Designing an antibody Fv against a CXXX repeat peptide modification system protein

The target was a CXXX repeat peptide modification system protein from Clostridium senegalense, possibly a single domain of it.

Target sequence: MKVMGYIDTYEKNKILVIYEKMLALKELSYSVEDYVDNKEEKNSLIKSIKLDFSNEEINYEKNWNELIKKYNWKIDSSENLILNFNDNTVLIKE

Starting Fv, numbered sequentially along each chain: VH: EVQLQQSGAELVKPGASVKLSCTASGFDIESATIHWVKQRPEQGLEWIGRIFIVRNLIRYDPKFQGKATITADTSSNSAYLQVSSLTSEDTAVYYCARETVYNFFIDYWGQGTSVTVSS VL: DIQMTQTTSSLSASLGDRVTISCRASQDIDNDLNWYQQKPDGTVKLLIYYASKLHSGVPSRFSGSGSGTDYSLTISNLEQEDVATYFCQQGFDEPLTFGGGTKLEIK

A model of the two together, with the target as the first chain:
Amino acid sequence: MKVMGYIDTYEKNKILVIYEKMLALKELSYSVEDYVDNKEEKNSLIKSIKLDFSNEEINYEKNWNELIKKYNWKIDSSENLILNFNDNTVLIKE
Amino acid sequence: EVQLQQSGAELVKPGASVKLSCTASGFDIESATIHWVKQRPEQGLEWIGRIFIVRNLIRYDPKFQGKATITADTSSNSAYLQVSSLTSEDTAVYYCARETVYNFFIDYWGQGTSVTVSS
Amino acid sequence: DIQMTQTTSSLSASLGDRVTISCRASQDIDNDLNWYQQKPDGTVKLLIYYASKLHSGVPSRFSGSGSGTDYSLTISNLEQEDVATYFCQQGFDEPLTFGGGTKLEIK
């Protein structure tokens, strides 16, 4: 991992809210797999959860792209950016 | 860089158990789902199960229920697969693979561990 | 369980060719279809996710298409390094399931 820079607490909190929503949706999808027996109901719920997740993915990417522009980081994509929520360090994995 | 390093090849006797390891580098395994996949010689890929480590949510394909045990240890950044009551049908390459919290797909695979059950 | 079928088990083609590998699901999987490349040494890498999205670092000569139950992987301008077995995999519902694979060889 490589350090790209640091962001302020307001910027961190915007990313954190989206991250927590994505984590909750992923957990919910696994719970549906584990506990919903009706196949049609399960498939409908999984599809709905993945749609909501896709919307949060868009928000995640949008917020990262704003930061990339603001801080003039020389990268092509937000795909590999990781935020340390404890110290506001922005890292890139590859 | 992201890597999943799997333990070395195993030669084991029928009836025994084997415990395979999968150690992550370049990411925190706690934020991932680790999948285990079996590939028998000249056969396709079979999903064994997964563990969503931060919540300890484990699911197996019913075919592997009771045969396979998936665990994780966040302090060693590792996941494990135990295969019990080994038979010749358990001779295979076993892969671990990562799914991140940021998506719903497997993006990186370990190099595989060859297990040979010899009578 | 969702069954994934790759009817072509083996393909032979020439350098520079365009090849298409097909994959069919037993039900609608809502584009939750991934393609993997397994090299002869056993190394497995993701190529395409969500039916058509190219994974980071994968050459642009790889592309995916399809929807519903029918999906395809296309390799344009075939290179020697593309010798491998290609697997589709549905991620829509557990258990996750894979196609039987298509082994690509170069004449």

All structures and effects on binding described here were computed predictions, and none was measured.

1. The first mutant combined VH Arg50 to Trp with VL Tyr50 to Lys. The arginine had packed against target Tyr30 and formed a salt bridge with target Asp34, while the tyrosine had no consistent contact. The predicted outcome was a loss of binding, so the starting Fv remained the working design. Trp50 still lay against Tyr30, but the salt bridge disappeared, as did a hydrogen bond from VH Arg59 to the target Glu33 backbone. Removing a positive charge beside this acidic patch was the likely cost, although Lys50, which made no steady contact, could have contributed.

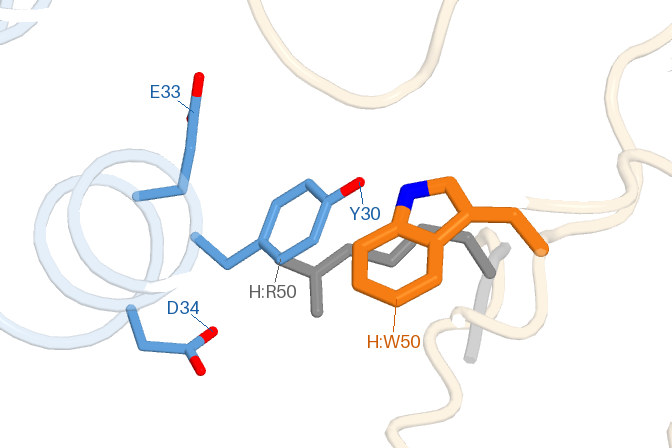
VH Arg50 to Trp near target Tyr30, Glu33 and Asp34, with the old side chain in gray, the new one in orange and target residues in blue. In every panel, a dashed line is a polar contact in that particular model; some don't hold up in repeat predictions, and the text doesn't count them.

2. VL Gly91, whose backbone hydrogen-bonded to target Lys50, was changed to Asp. The prediction was that this left binding unchanged, and it was not kept. Asp91 made the same backbone bond but no salt bridge, so the added charge apparently found no partner.

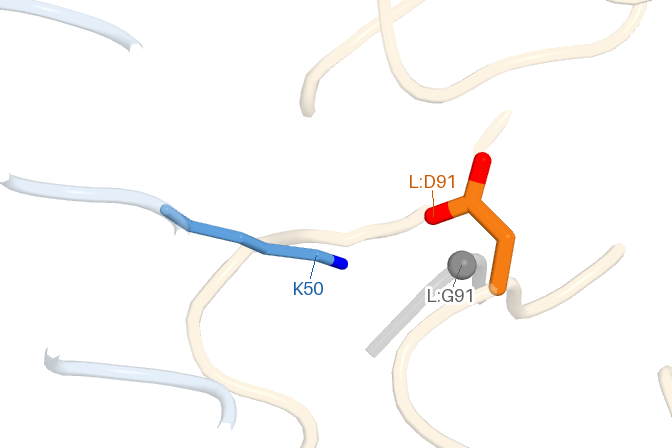
VL Gly91 to Asp beside target Lys50.

3. VL Asp93 to Leu replaced a residue that formed a salt bridge with target Lys42 but also sat near the like charge of target Glu33. Predicted binding surpassed that of the working design, and this mutant took its place. Leu93 packed against target Lys42 and Ile46, while neighboring VL Phe92 gained contact with Ile46 and a backbone hydrogen bond to target Lys50. Relief of repulsion and new nonpolar packing probably outweighed the lost salt bridge.

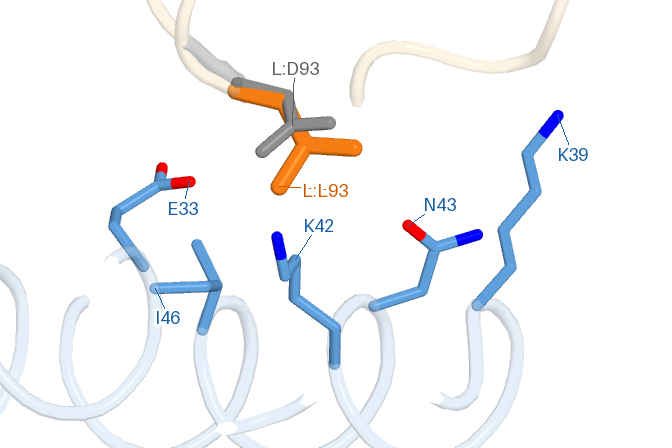
VL Asp93 to Leu among target Glu33, Lys42 and Ile46.

4. VH Asn103, in CDR-H3, hydrogen-bonded through its backbone to target Lys26 and was changed to Thr. For predicted binding, the substitution was inconsequential, and it was dropped. Thr103 kept the bond, as expected of a main-chain interaction.

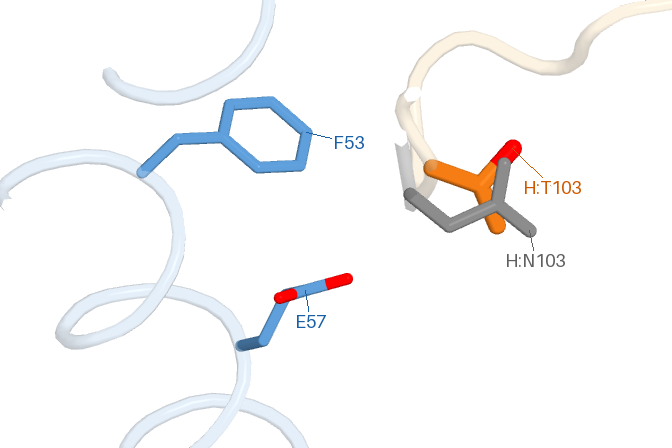
VH Asn103 to Thr near target Phe53 and Glu57.

5. VH Ser31 to Asp altered a CDR-H1 residue that only grazed target Tyr19. The computed outcome was no real change in binding, and Ser stayed. Asp31 gained a hydrogen bond to Tyr19, but such a bond at the edge of an interface may merely replace one to water.

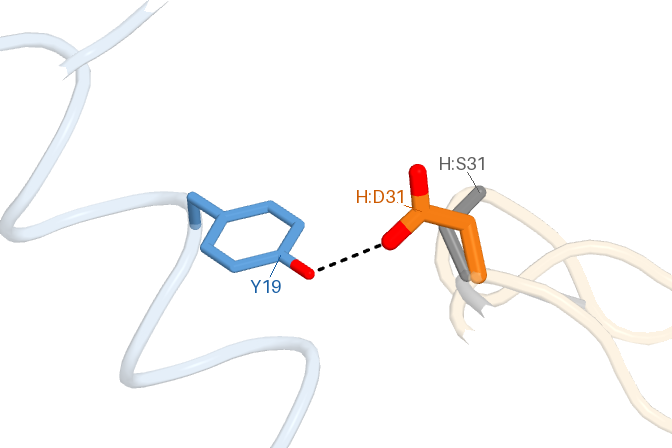
VH Ser31 to Asp beside target Tyr19.

6. VH Phe52 to Val was paired with VL Leu93 to Tyr. The phenylalanine had rested on target Leu23, Lys26, Glu27 and Tyr30, and the leucine on target Lys42 and Ile46. The pair was predicted to weaken binding greatly and was discarded. Tyr93 retained the leucine's partners, but Val52 reached only Tyr30. VH Thr33 also lost its packing on Tyr30, and VH Arg50 its salt bridge to target Asp34. Losing the broad aromatic ring was the likelier cause, though neither substitution was tested alone.

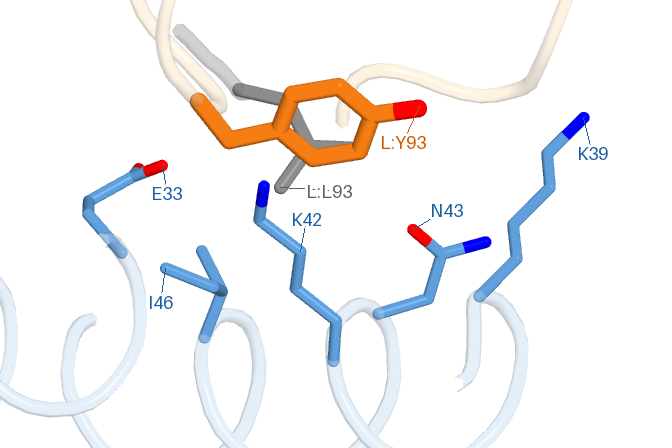
VL Leu93 to Tyr among target Glu33, Lys42 and Ile46.

7. This mutant combined VH Asn103 to His with VH Phe104 to Met. Asn103 had its backbone bond to target Lys26, and Phe104 lay against target Lys26, Ser29, Lys50 and Phe53. Modelled binding exceeded that of the working design, so both substitutions were carried forward. His103 kept the backbone bond and added a hydrogen bond to target Glu57, while Met104 packed only against Phe53. VL Phe92 traded its backbone bond to target Lys50 for packing. The new hydrogen bond or an easier fit of the flexible methionine might have helped, but the contacts did not settle which.

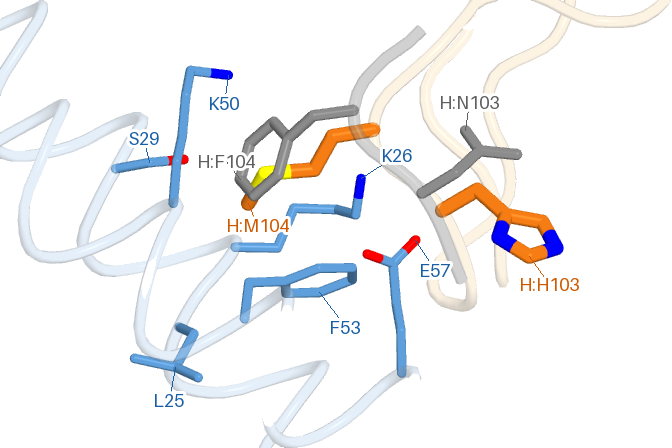
VH Asn103 to His and Phe104 to Met near target Lys26, Lys50, Phe53 and Glu57.

8. VL Tyr50, which by now packed against target Glu57 and hydrogen-bonded to it, was changed to Thr. The effect on computed binding was negligible, and Tyr was retained. The shorter Thr50 made no steady contact, suggesting that the tyrosine's hold on Glu57 was worth little.

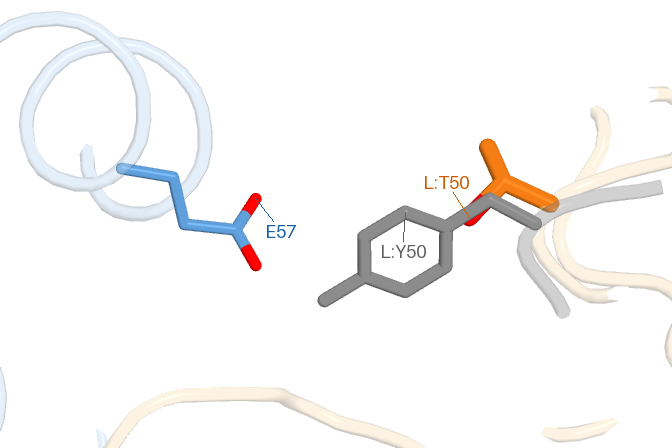
VL Tyr50 to Thr beside target Glu57.

9. VH Thr100 to Trp was combined with VL His55 to Asn. Thr100 had a backbone bond to target Lys26, and His55 had no lasting contact. The predicted outcome was essentially unchanged binding, and neither was adopted. Trp100 kept the bond and reached target Ile82, while Asn55 made no steady contact. The contacts did not explain why the extra packing brought no gain.

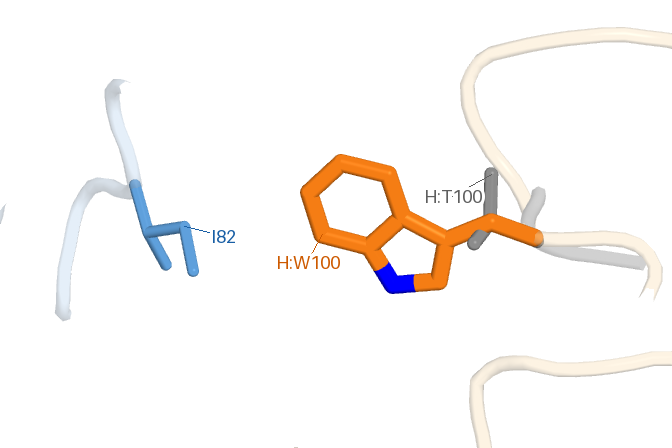
VH Thr100 to Trp beside target Ile82.

10. VH His103 and VL Gly91 were both changed to Gln. Their backbones had bonded to target Lys26 and Lys50, respectively, and the histidine also to target Glu57. The prediction was that binding stayed level, so the working design stood. Both backbone bonds survived, and VH Met104 and VL Asp32 gained packing on Lys50. The histidine's bond to Glu57 was lost, so it was either minor or compensated.

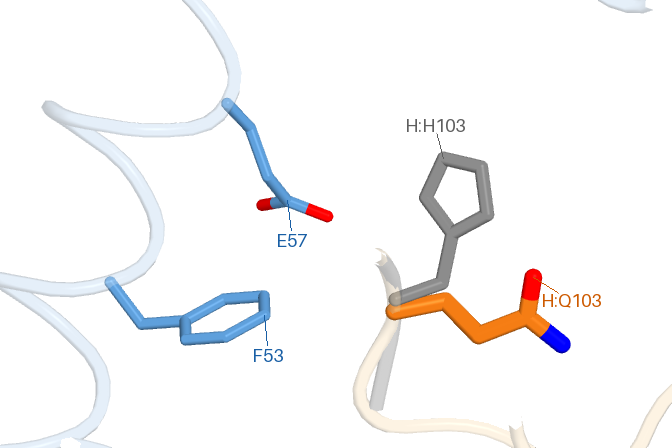
VH His103 to Gln near target Phe53 and Glu57.

11. VH Tyr108 to Leu and VL His55 to Leu replaced residues with no persistent target contact. Predicted binding resembled that of the working design, which was kept. Neither leucine engaged the target, so their nonpolar surface presumably had nothing to bury against.

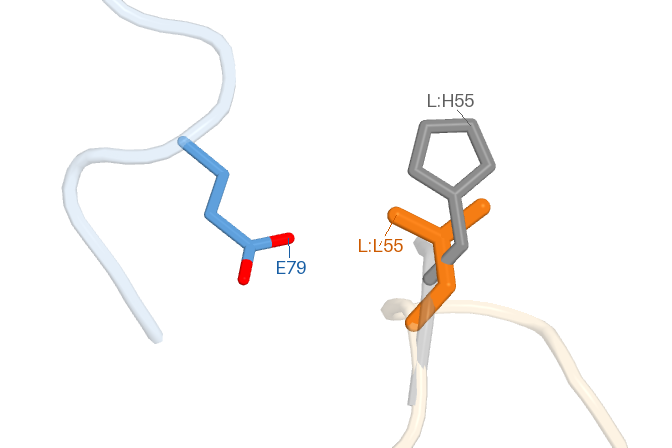
VL His55 to Leu near target Glu79.

12. VH Ile53 to Val accompanied VH His103 to Gly. Ile53 had no steady contact, whereas His103 bonded to target Lys26 and Glu57. For modelled binding the pair made little difference, and it was set aside. Val53 stayed clear of the target, Gly103 kept only the backbone bond to Lys26, and VH Met104 gained packing on that lysine. Tolerance of glycine hinted that the gain in mutant 7 owed more to Met104 than to the histidine side chain.

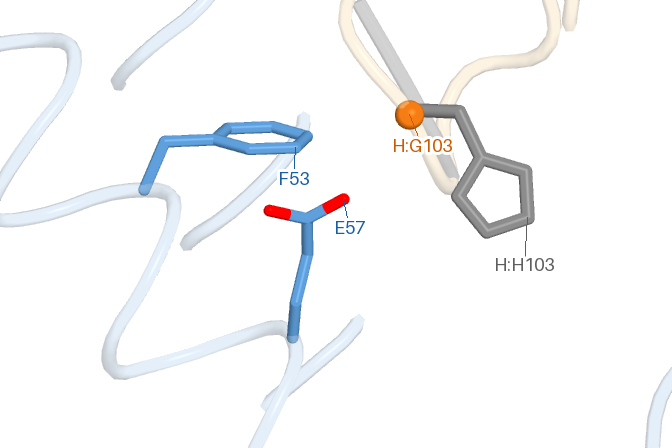
VH His103 to Gly near target Phe53 and Glu57.

13. In CDR-H2, VH Phe52 to Tyr was combined with VH Leu57 to Met. Phe52 had covered target Leu23, Lys26, Glu27 and Tyr30, and Leu57 had touched Glu27 and Tyr30. The computed outcome was no appreciable change in binding, and neither was kept. Tyr52 exchanged packing on Leu23 for a hydrogen bond to its backbone and held the other contacts, while Met57 extended to target Ser31. Set beside mutant 6, this supported a need for a large ring at VH 52.

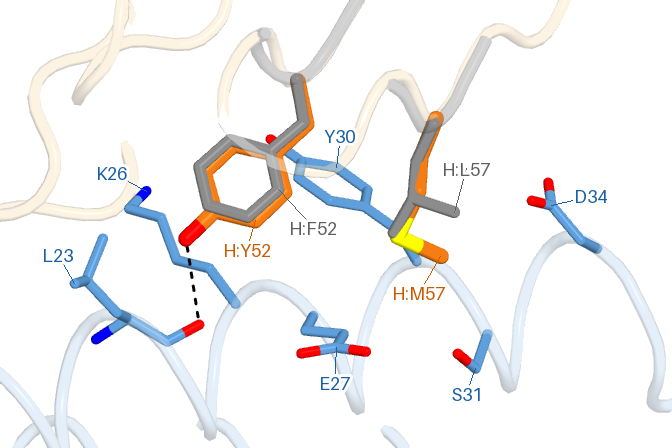
VH Phe52 to Tyr and Leu57 to Met near target Leu23, Lys26, Glu27, Tyr30 and Ser31.

14. VH Ser31 to Asn and VH Val54 to Ile changed residues that brushed target Tyr19 and Leu23, respectively. Binding was predicted to remain about the same, and the working design continued. Asn31 hydrogen-bonded to Tyr19 and Ile54 packed against Leu23. However, VH Val101 lost contact with Leu23 and VH Leu57 with target Tyr30, so gains and losses may have cancelled.

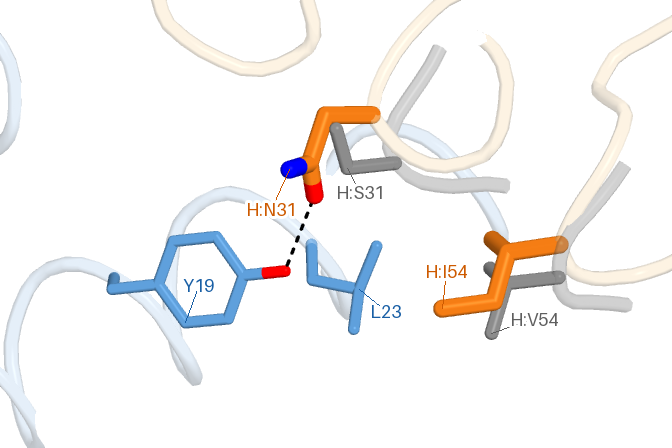
VH Ser31 to Asn and Val54 to Ile beside target Tyr19 and Leu23.

15. VL Phe92, lying across target Asn43, Ile46, Lys47 and Lys50, was changed to Tyr. Expected binding matched that of the working design, so Phe stayed. Tyr92 preserved the packing and added hydrogen bonding to Asn43, while VL Asp30 lost its packing on Lys47. The ring common to both residues probably did most of the work.

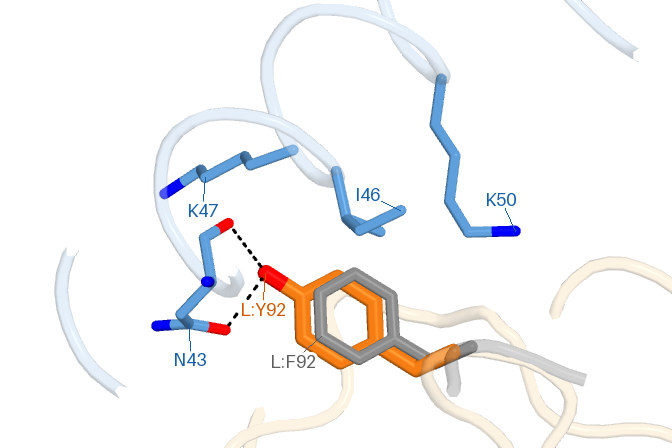
VL Phe92 to Tyr against target Asn43, Ile46, Lys47 and Lys50.

16. VH Ser31 to Lys was paired with VL Ser56 to Gly. Ser31 had skimmed target Tyr19, and Ser56 target Glu79 and Asn80. For predicted binding these substitutions were neutral, and they were not retained. Lys31 and Gly56 only grazed Tyr19 and Glu79, respectively, and VH Leu57 lost contact with target Glu27. Both substituted positions seemed too peripheral to matter.

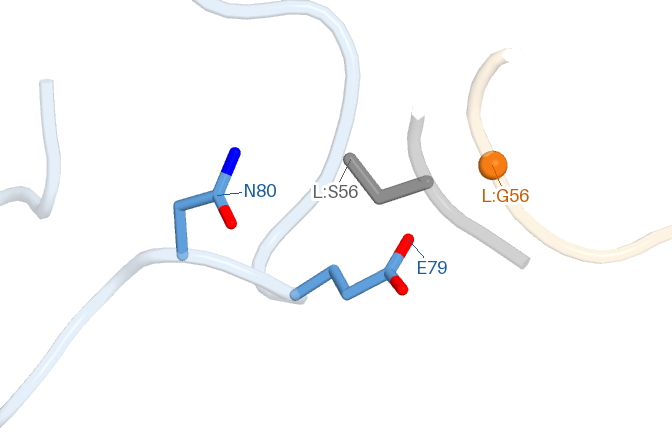
VL Ser56 to Gly near target Glu79 and Asn80.

17. VH Tyr102 to Ser removed a CDR-H3 ring that packed against target Tyr19 and Tyr60. The predicted outcome was no real change in binding, and Tyr was kept. Ser102 still touched Tyr60 and met target Met22 in place of Tyr19, suggesting that the loop could sit here without a large side chain.

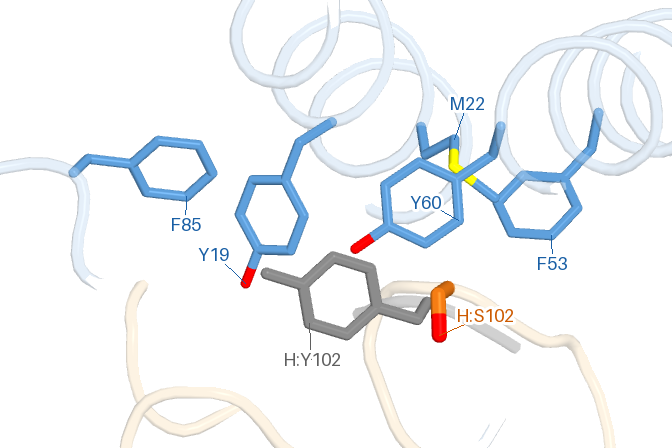
VH Tyr102 to Ser near target Tyr19, Met22 and Tyr60.

The best design overall was mutant 7, carrying VL Asp93 to Leu, VH Asn103 to His and VH Phe104 to Met. It was predicted to bind far better than the starting Fv, and its interface was modelled with confidence.

Final sequence: VH: EVQLQQSGAELVKPGASVKLSCTASGFDIESATIHWVKQRPEQGLEWIGRIFIVRNLIRYDPKFQGKATITADTSSNSAYLQVSSLTSEDTAVYYCARETVYHMFIDYWGQGTSVTVSS VL: DIQMTQTTSSLSASLGDRVTISCRASQDIDNDLNWYQQKPDGTVKLLIYYASKLHSGVPSRFSGSGSGTDYSLTISNLEQEDVATYFCQQGFLEPLTFGGGTKLEIK

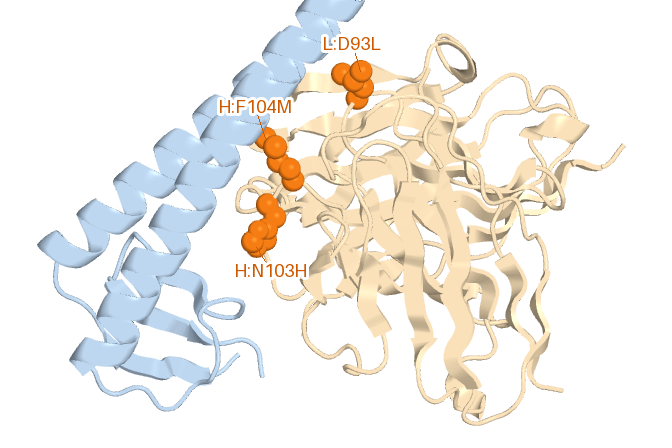
The final complex, with the target in pale blue, the Fv in pale orange and side chains that differ from the start as orange spheres.

Taken together, the predictions favored an Fv that covered the target's helices with well-placed nonpolar groups. They favored Phe or Tyr at VH 52 over target Lys26, Glu27 and Tyr30, an aromatic ring at VL 92, and Leu rather than Asp at VL 93 beside target Lys42 and Ile46. Met at VH 104, against target Phe53, was favored along with His103, although the histidine appeared replaceable.

The favored designs also kept VH Arg50, Arg55 and Arg59 facing target Glu27, Glu33 and Asp34, with VH Glu99 and VL Asp32 pairing with target Lys26 and Lys50; of these, only Arg50 was varied. Backbone bonds to those lysines from VH 100, VH 103 and VL 91 tolerated very different side chains. Extra hydrogen bonds at the rim offered no predicted gain. The changes to avoid were an acid at VL 93 and, on the evidence of paired substitutions, a small residue at VH 52 or loss of the positive charge at VH 50.